# A nanobody against an archaeal Roadblock/LAMTOR2 domain

Let's begin with an aspartate. It sits on a helix near the start of our target, a Roadblock/LAMTOR2 domain-containing protein from Archaea, and the starting nanobody surrounds it with both loop and framework residues.

The target sequence: MNDQAVQMLEKILDINENIYGVALIDGKGKVLAQTGNWDIRKDAPGVLATWNANQGSVSILGIRYIVVENIPERLIATNPTGKGHVIALTAGPAKLVVYINPAIGPTQVLNDVYMSALRLAKVL

The starting nanobody: QVQLQESGGGLVQAGGSLRLSCAASGSTSGIDRMGWYRQAPGKQRELVAAISSEGYTSYANSVKGRFTISRDNAANTVYLQMNSLKPEDTAVYYCNVRVSRNGPILERYWGQGTQVTVSS

A model of the two together, with the target as the first chain:
């Protein structure tokens, strides 16, 4: 199961080159799986806290992201000095969290991230 | 900077086999995933197979059971063994490497491509 989840996350990186890192977390902020280049285990609880409490920013691996959209279905945050973007989406009982190339707008990958979250939801 | 050298393409009859190779050189520290993509005329580039530095593989459904990806970590070389080739496998095959250096940013490098043509 963990190997299958990791392979599914790695496929997300293969599909869209503008996605730099992927993690899957549970409703309490525990990382269930992640791509090896983006270890957010220390910061994942803060992502949920920011999302659930409608906070204005979240820090991941020393980068501060300003929240630009927060709805129950998704969180979008961006670093104002060009260090990238973060999108979090619900994937069934889990949350899919992705790190995005600063050179594009975060919504340019949203469809691929959304479809990936749907595929994950089917097997969780 | 990473340079990629592909080899092994060519013309083969249906049912035949080819083995593609791609050697990476230059700033190769931090290569964490190597793979093969293909693009047929009029189609989008698609993933064929990828392999991580830890050996985890991913395959397109259309090639599962026929293609095998492998890598030689010491040589920074990735291979694609293509068996039971079909005319539908005809495409330009591109090597790709993914590099993680410092922090979460990924670099991606592409080869020039090698033609694979499968005749009836």
């Amino acid at each position: 199961m963990n190997d299958q989840a990791v392979q599914m996350l790695e496929k997300i990186l293969d599909i869209n080159e503008n996605i730099y890192g992927v993690a899957l977390i549970d409703g309490k902020g525990k990382v269930l799986a992640q791509t090896g280049n983006w270890d957010i285990r220390k910061d994942a609880p803060g992502v949920l806290a920011t999302w659930n409490a409608n906070q204005g920013s979240v820090s991941i691996l020393g980068i501060r992201y300003i929240v630009v959209e927060n709805i129950p279905e998704r969180l979008i945050a961006t670093n104002p000095t060009g260090k990238g973007h973060v999108i979090a989406l619900t994937a069934g009982p889990a949350k899919l969290v992705v790190y995005i190339n600063p050179a594009i707008g975060p919504t340019q990958v949203l469809n691929d991230v959304y479809m990936s979250a749907l595929r994950l939801a089917k097997v969780l | 900077q990473v340079q990629l050298q592909e080899s092994g393409g060519g013309l083969v009859q249906a049912g035949g086999s080819l083995r593609l190779s791609c050697a990476a050189s230059g700033s190769t520290s931090g290569i964490d995933r190597m793979g093969w993509y293909r693009q047929a005329p009029g189609k989008q580039r698609e993933l064929v197979a990828a392999i991580s530095s830890e050996g985890y593989t991913s395959y397109a459904n259309s090639v599962k059971g026929r293609f095998t990806i492998s890598r030689d970590n010491a040589a920074n070389t990735v291979y694609l063994q293509m068996n039971s080739l079909k005319p539908e496998d005809t495409a330009v095959y591109y090597c790709n490497v993914r590099v993680s250096r410092n922090g979460p940013i990924l670099e991606r490098y592409w080869g020039q491509g090698t033609q694979v043509t499968v005749s009836s």

All the structures and outcomes you will meet are computational predictions, and none comes from an assay. Numbering runs sequentially along each chain, without an antibody scheme.

Our aspartate is the target's Asp14, which shares its helix with Asp3, Glu10, Lys11 and Leu13. Beside it lie the target's loop residues Glu17, Ile19, Gly36 and Asn37, and strand residues Tyr20 and Tyr99. Each step makes substitutions in the nanobody and compares the result with the parent, the best design up to that point.

## Step 1: R33Q

Arg33, in CDR1, lies against the target's Glu10 and Asp14 and forms salt bridges with both. Putting glutamine here is predicted to destabilize the complex, and we keep the parent. The variant has no reliable docked position. Glutamine is shorter and neutral, so the lost charge pairing is a likely cause.

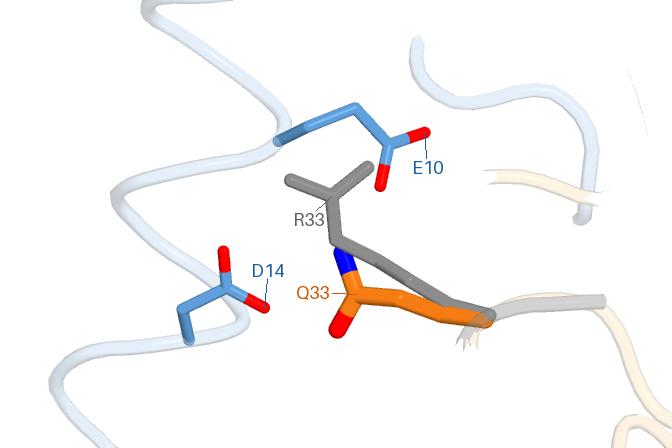
R33Q laid onto the parent's pose near Glu10 and Asp14, with the old side chain gray, the new one orange and target residues blue. The close-ups each come from a single predicted structure, whose polar contacts are dashed; some don't hold up in repeat predictions, and the text doesn't count them.

## Step 2: S58L

Ser58, in CDR2, only grazes the target's Lys11 and Asp14. With leucine in its place, the complex is predicted to be destabilized, so the substitution is dropped. The binding geometry becomes uncertain. A greasy side chain that cannot hydrogen-bond may sit poorly between these charged neighbors.

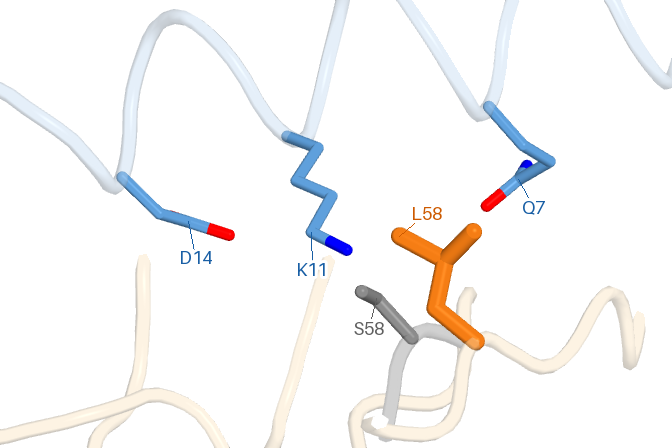
S58L with the target's Gln7, Lys11 and Asp14.

## Step 3: P104L

In CDR3, Pro104 rests against the target's Tyr99. Leucine at this position is predicted to destabilize the complex, and proline stays. No trustworthy pose emerges. Proline restricts the backbone and stacks well on aromatic rings, and either property could be what leucine lacks.

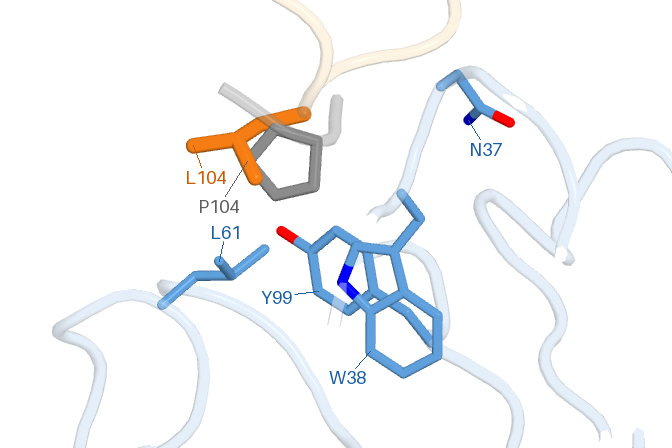
P104L with the target's Asn37, Trp38, Leu61 and Tyr99.

## Step 4: R98K

Arg98, also in CDR3, makes a salt bridge with the target's Glu10. Exchanging it for lysine is predicted to stabilize the complex, giving us a new parent.

Lys98 pairs with the target's Asp14 instead and lies against Leu13. The slimmer side chain may fit better here while still supplying a positive charge. Elsewhere, the binder's Ser58 gains a hydrogen bond to Asp14, and its Asp32 comes close to the like charge of the target's Glu10.

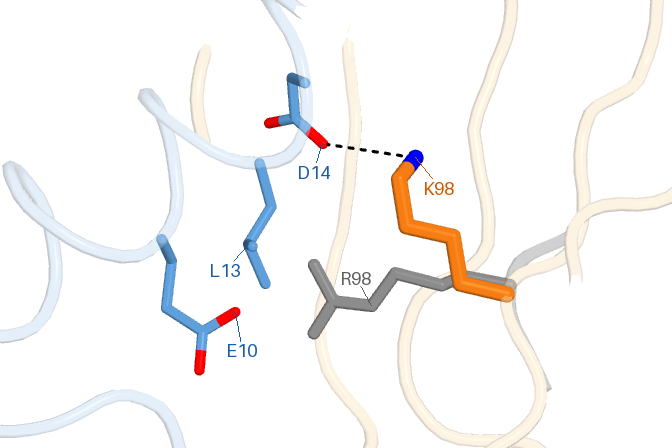
R98K with the target's Glu10, Leu13 and Asp14.

## Step 5: S100L/L106F

Both positions are in CDR3, where Ser100 brushes the target's Asn37 and Leu106 leans on Tyr20. Together, leucine and phenylalanine are predicted to destabilize the complex severely, and neither is kept. The variant cannot be placed with confidence. Added bulk could crowd the loop, but we cannot apportion the blame.

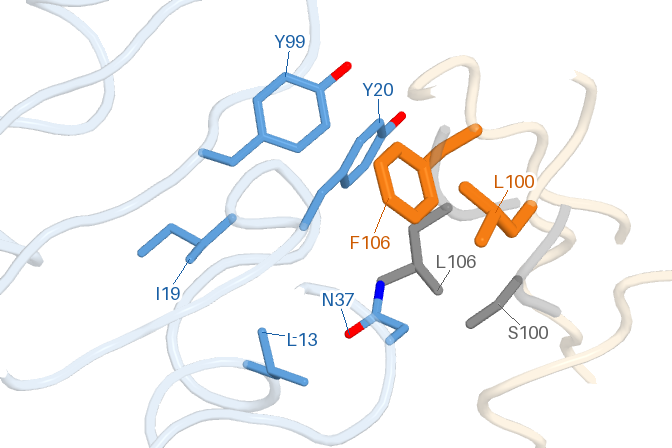
S100L/L106F with the target's Leu13, Ile19, Tyr20, Asn37 and Tyr99.

## Step 6: I105R

Ile105, in CDR3, makes only glancing contact with the target's Tyr99. The complex is predicted to be stabilized by arginine here, and this variant becomes the parent.

Arg105 lies against the target's Tyr20, while the framework's Leu47 picks up contact with the target's Lys11. Arginine's long chain and flat, charged tip suit an aromatic surface, which may explain the gain.

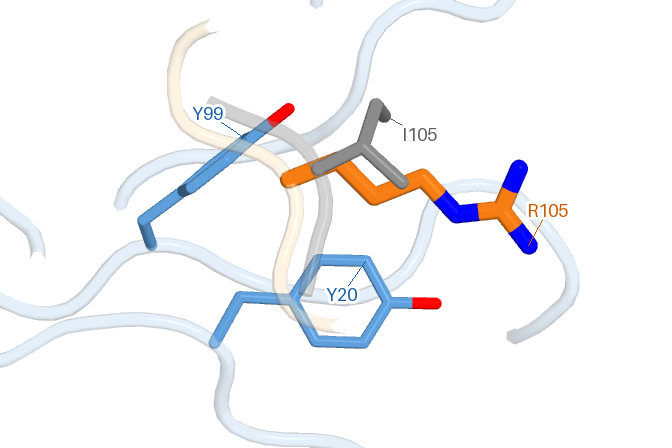
I105R with the target's Tyr20 and Tyr99.

## Step 7: R108N

Arg108, toward the end of CDR3, touches the target's Glu17 and hydrogen-bonds to the backbone of Leu13, Asn16, Glu17 and Ile19. Asparagine is predicted to leave the stability of the complex essentially unchanged, so the parent stands.

Asn108 hardly reaches Glu17. Meanwhile the binder's Lys98 trades its salt bridge with Asp14 for a hydrogen bond to the backbone of Leu13. That may partly compensate, though the contacts do not fully explain why so much can be lost at no apparent cost.

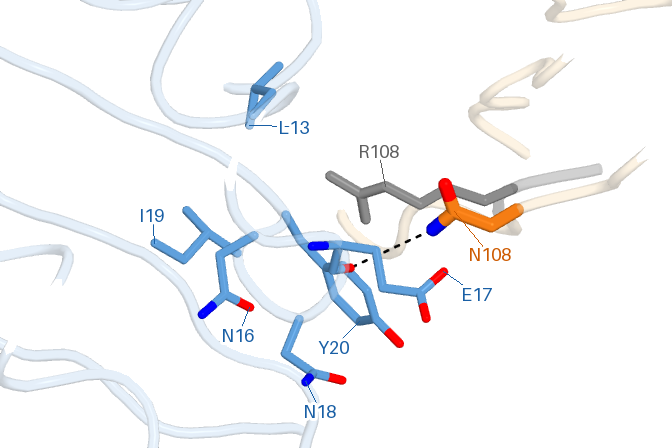
R108N with the target's Leu13, Asn16, Glu17, Asn18, Ile19 and Tyr20.

## Step 8: R33K

We return to Arg33 in CDR1 and its salt bridges with the target's Glu10 and Asp14. Lysine is predicted to destabilize the complex, and arginine remains.

Lys33 keeps both bridges and touches the target's Leu13, which the binder's Lys98 now leaves. The binder's Leu47, Ala50 and Tyr59 even gain contacts along the helix, so the loss has no obvious explanation. Taken with glutamine, the result suggests that arginine's broad tip matters as well as its charge.

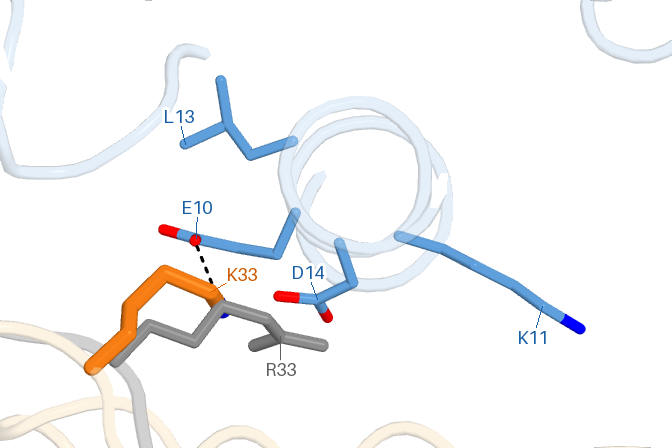
R33K with the target's Glu10, Lys11, Leu13 and Asp14.

## Step 9: L106W

In this parent, CDR3's Leu106 nestles among the target's Leu13, Tyr20 and Asn37. Tryptophan is predicted to destabilize the complex greatly and is discarded. We get no dependable pose. The double ring is probably too large for the space leucine occupies.

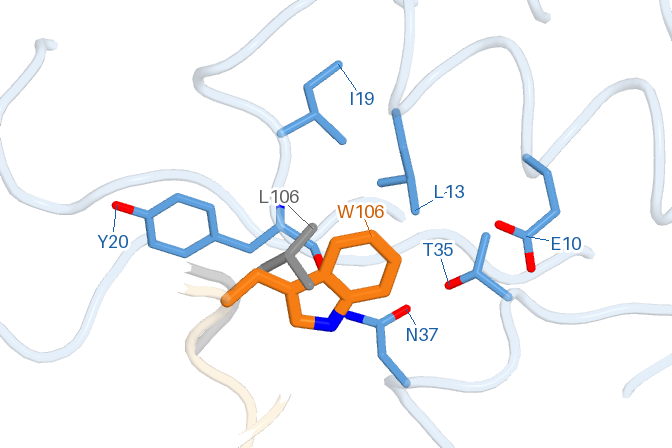
L106W laid onto the parent's pose, with the target's Glu10, Leu13, Ile19, Tyr20, Thr35 and Asn37.

## Step 10: Y59L/R105P

Tyr59, in CDR2, skims the target's Lys11, and Arg105, in CDR3, lies on Tyr20. Changing them to leucine and proline is predicted to destabilize the complex sharply, so the parent carries on. The docking is left unresolved. Proline removes arginine's reach and could distort the loop, but the substitution at 59 may also contribute.

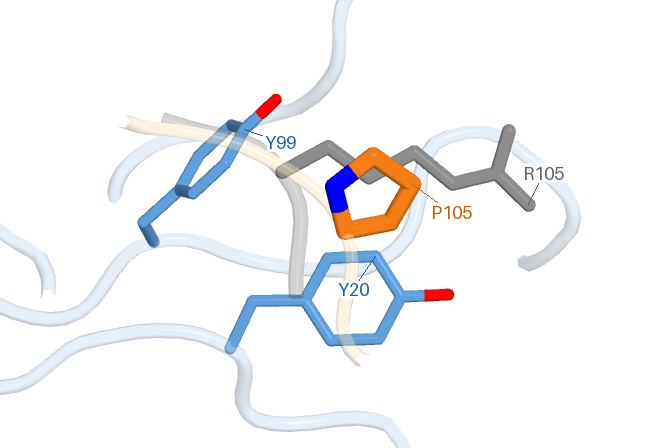
R105P with the target's Tyr20 and Tyr99.

## Step 11: A50D

Ala50, in CDR2, is just within reach of the target's Asp14. Aspartate here is predicted to destabilize the complex heavily, and we keep alanine. No convincing arrangement of the two proteins appears. A carboxylate pressed toward another carboxylate is the likely trouble.

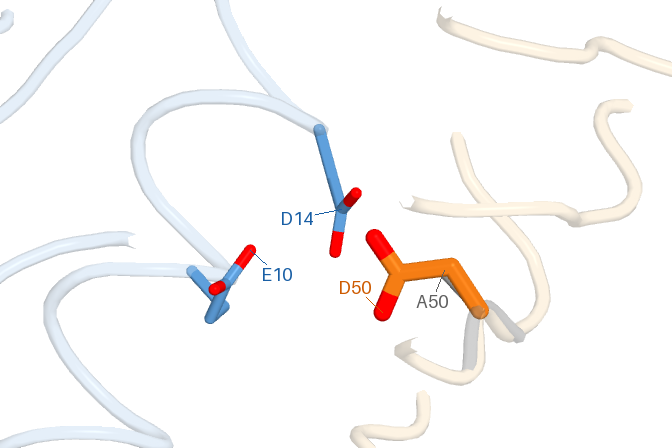
A50D laid onto the parent's pose, with the target's Glu10 and Asp14.

## Step 12: L106Y

Back in CDR3, Leu106 contacts the target's Leu13, Tyr20 and Asn37. With tyrosine, the complex is predicted to be strongly destabilized, and leucine stays. Again the pose is uncertain. Every variant with an aromatic ring here has fared badly, suggesting that this spot needs a more compact shape.

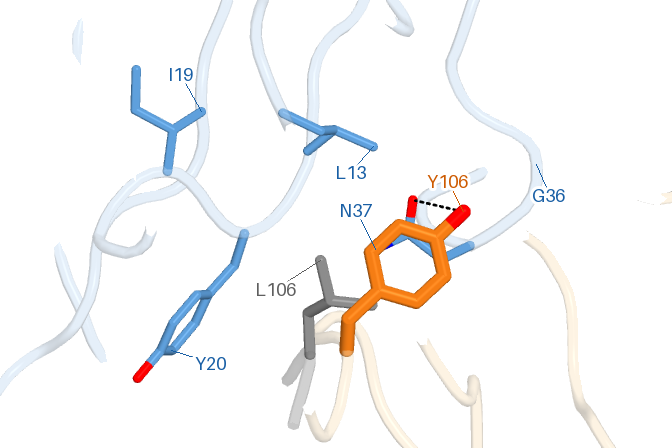
L106Y with the target's Leu13, Ile19, Tyr20, Gly36 and Asn37.

## Step 13: D32Y/S58N

Asp32, in CDR1, sits near the like charge of the target's Glu10. Ser58, in CDR2, touches the target's Lys11 and hydrogen-bonds to Asp14. Tyrosine and asparagine together are predicted to stabilize the complex, and both enter the parent.

Tyr32 hydrogen-bonds to Glu10 and the backbone of Gly36, and lies against those target residues as well as Leu13 and Asn37. Asn58 preserves serine's contacts, with a polar group that leucine could not offer. Trading repulsion for packing at 32 is a plausible explanation, but neither substitution is tested alone.

The neighbors adjust too. The binder's Arg33 reaches Leu13, Tyr56 reaches Glu10, and Arg108 forms a salt bridge with Glu17. Its Leu47 leaves Lys11, and Lys98 loses both its Leu13 packing and its Asp14 bridge.

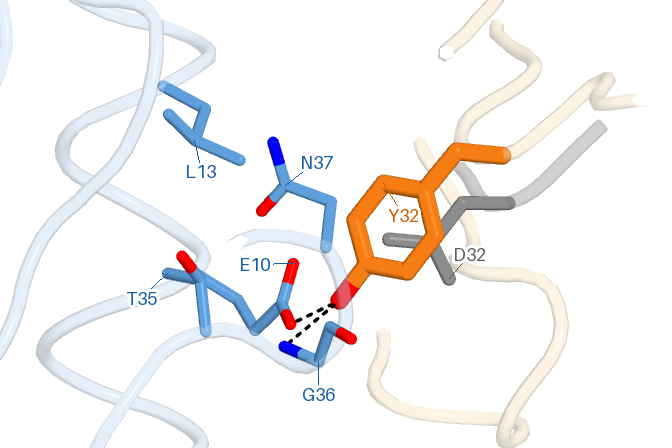
D32Y with the target's Glu10, Leu13, Thr35, Gly36 and Asn37.

## Step 14: R108N

In the current parent, CDR3's Arg108 concentrates on the target's Glu17, through packing, a salt bridge and a backbone hydrogen bond. This time asparagine is predicted to stabilize the complex, and we carry it forward.

Asn108 gives up the bridge but retains the other interactions. The binder's Lys98 now lies against the target's Leu13 and hydrogen-bonds to its backbone, while the framework's Trp110 hydrogen-bonds to Glu17. A shorter side chain may let these neighbors settle in. Notice that the same substitution made no difference in step 7: its value depends on the parent.

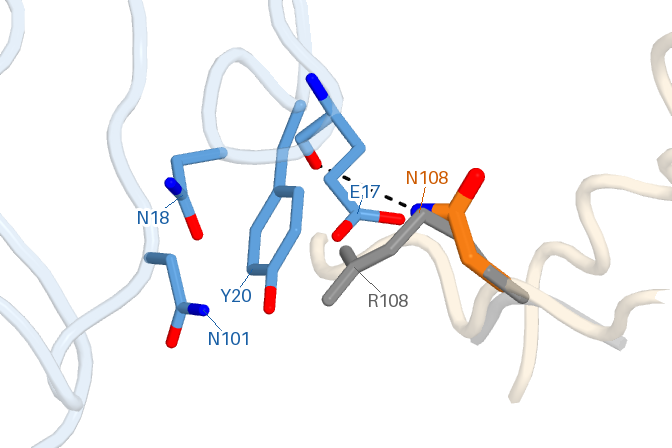
R108N with the target's Glu17, Asn18, Tyr20 and Asn101.

## Step 15: K98Q

Lys98, in CDR3, now holds the target's Leu13 by packing and a backbone hydrogen bond. Glutamine is predicted to destabilize the complex greatly, so lysine is retained.

Gln98 makes no lasting contact with the target. The binder's Tyr32 also loses Leu13, Arg33 loses its packing against Glu10, and the framework's Tyr37 loses its hydrogen bond to the Asp14 backbone. Lysine's reach and charge seem to support this whole region, even without a salt bridge.

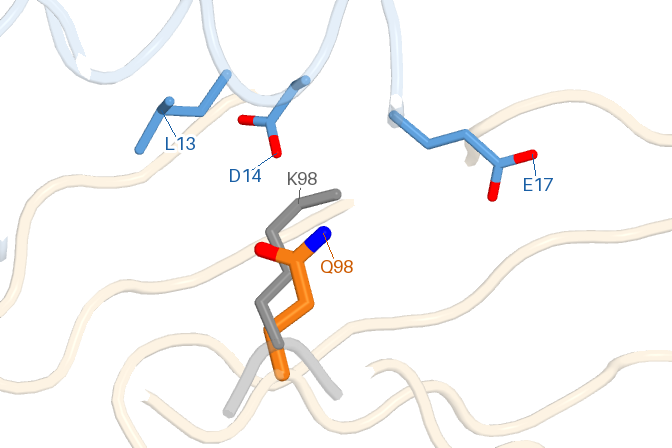
K98Q with the target's Leu13, Asp14 and Glu17.

## Step 16: L106K

CDR3's Leu106 still sits among the target's Leu13, Tyr20 and Asn37. Lysine is predicted to destabilize the complex severely, and the parent is unchanged.

Lys106 touches only Tyr20. The binder's Arg105 loses that ring, and Lys98 loses its hydrogen bond to Leu13. A flexible, charged chain apparently fills this partly hydrophobic spot poorly, so avoiding aromatic bulk is not enough.

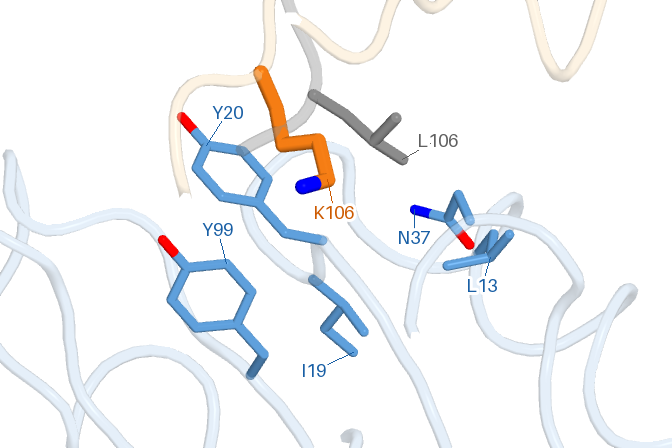
L106K with the target's Leu13, Ile19, Tyr20, Asn37 and Tyr99.

## Step 17: Y56S/L106K

Tyr56, in CDR2, hydrogen-bonds to the target's Asp3 and lies along Asp3, Val6, Gln7 and Glu10. Leu106 has the same partners as before. Serine and lysine together are predicted to destabilize the complex drastically, and neither is adopted.

The variant has no well-defined pose. Serine cannot cover the helix as tyrosine does, but L106K alone already carries a large penalty, so the cost of Y56S remains unknown.

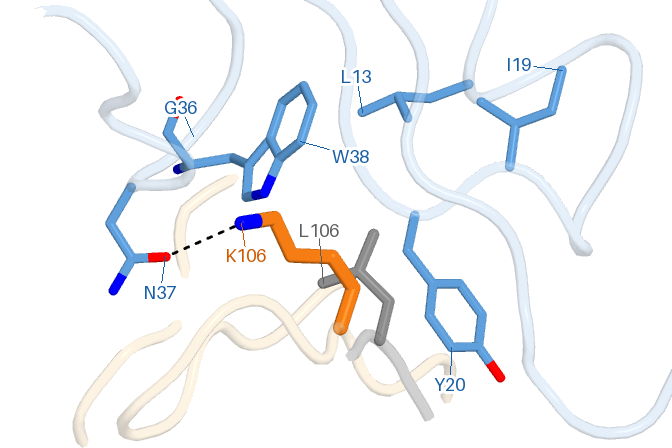
L106K with the target's Leu13, Ile19, Tyr20, Gly36, Asn37 and Trp38.

## The resulting design and what the target wants

The best design comes from step 14 and carries D32Y/S58N/R98K/I105R/R108N. It is predicted to form a far more stable complex than the starting nanobody, with a confidently modelled interface.

Its sequence: QVQLQESGGGLVQAGGSLRLSCAASGSTSGIYRMGWYRQAPGKQRELVAAISSEGYTNYANSVKGRFTISRDNAANTVYLQMNSLKPEDTAVYYCNVKVSRNGPRLENYWGQGTQVTVSS

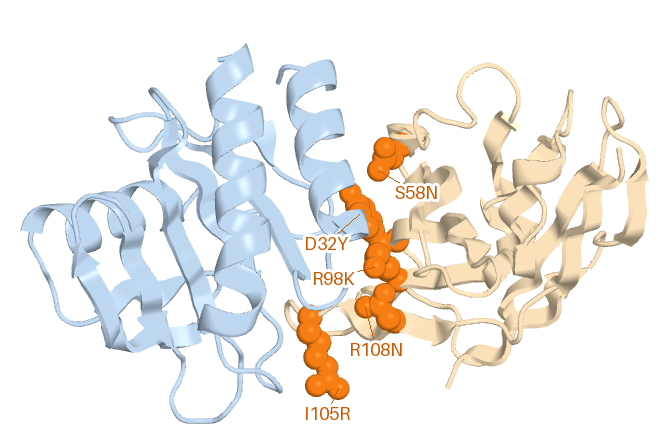
The whole final complex, with the target pale blue, the binder pale orange and side chains that differ from the start as orange spheres.

Along the target's helix, the predictions favor arginine at binder position 33, bridging Glu10 and Asp14, and lysine at 98, against Leu13. They favor Tyr32 and Asn58 as a pair, the ring spanning helix and loop and the polar side chain meeting Asp14. The binder's Tyr56 covers the start of the helix and its framework Tyr37 and Leu47 contact Asp14, though their individual worth is untested.

Beside the helix, the predictions favor a CDR3 with proline at 104 against the target's Tyr99, arginine at 105 against Tyr20, and compact, hydrophobic leucine at 106 among Leu13, Tyr20 and Asn37. With the other substitutions in place, they prefer asparagine at 108, leaving the target's Glu17 shared with the binder's Trp110.

They disfavor glutamine at 33 or 98, lysine at 33, an acid at 50, leucine at 58 or 104, and aromatic rings or lysine at 106. Above all, they favor side chains matched in shape as well as charge, since even arginine and lysine are not interchangeable on this surface.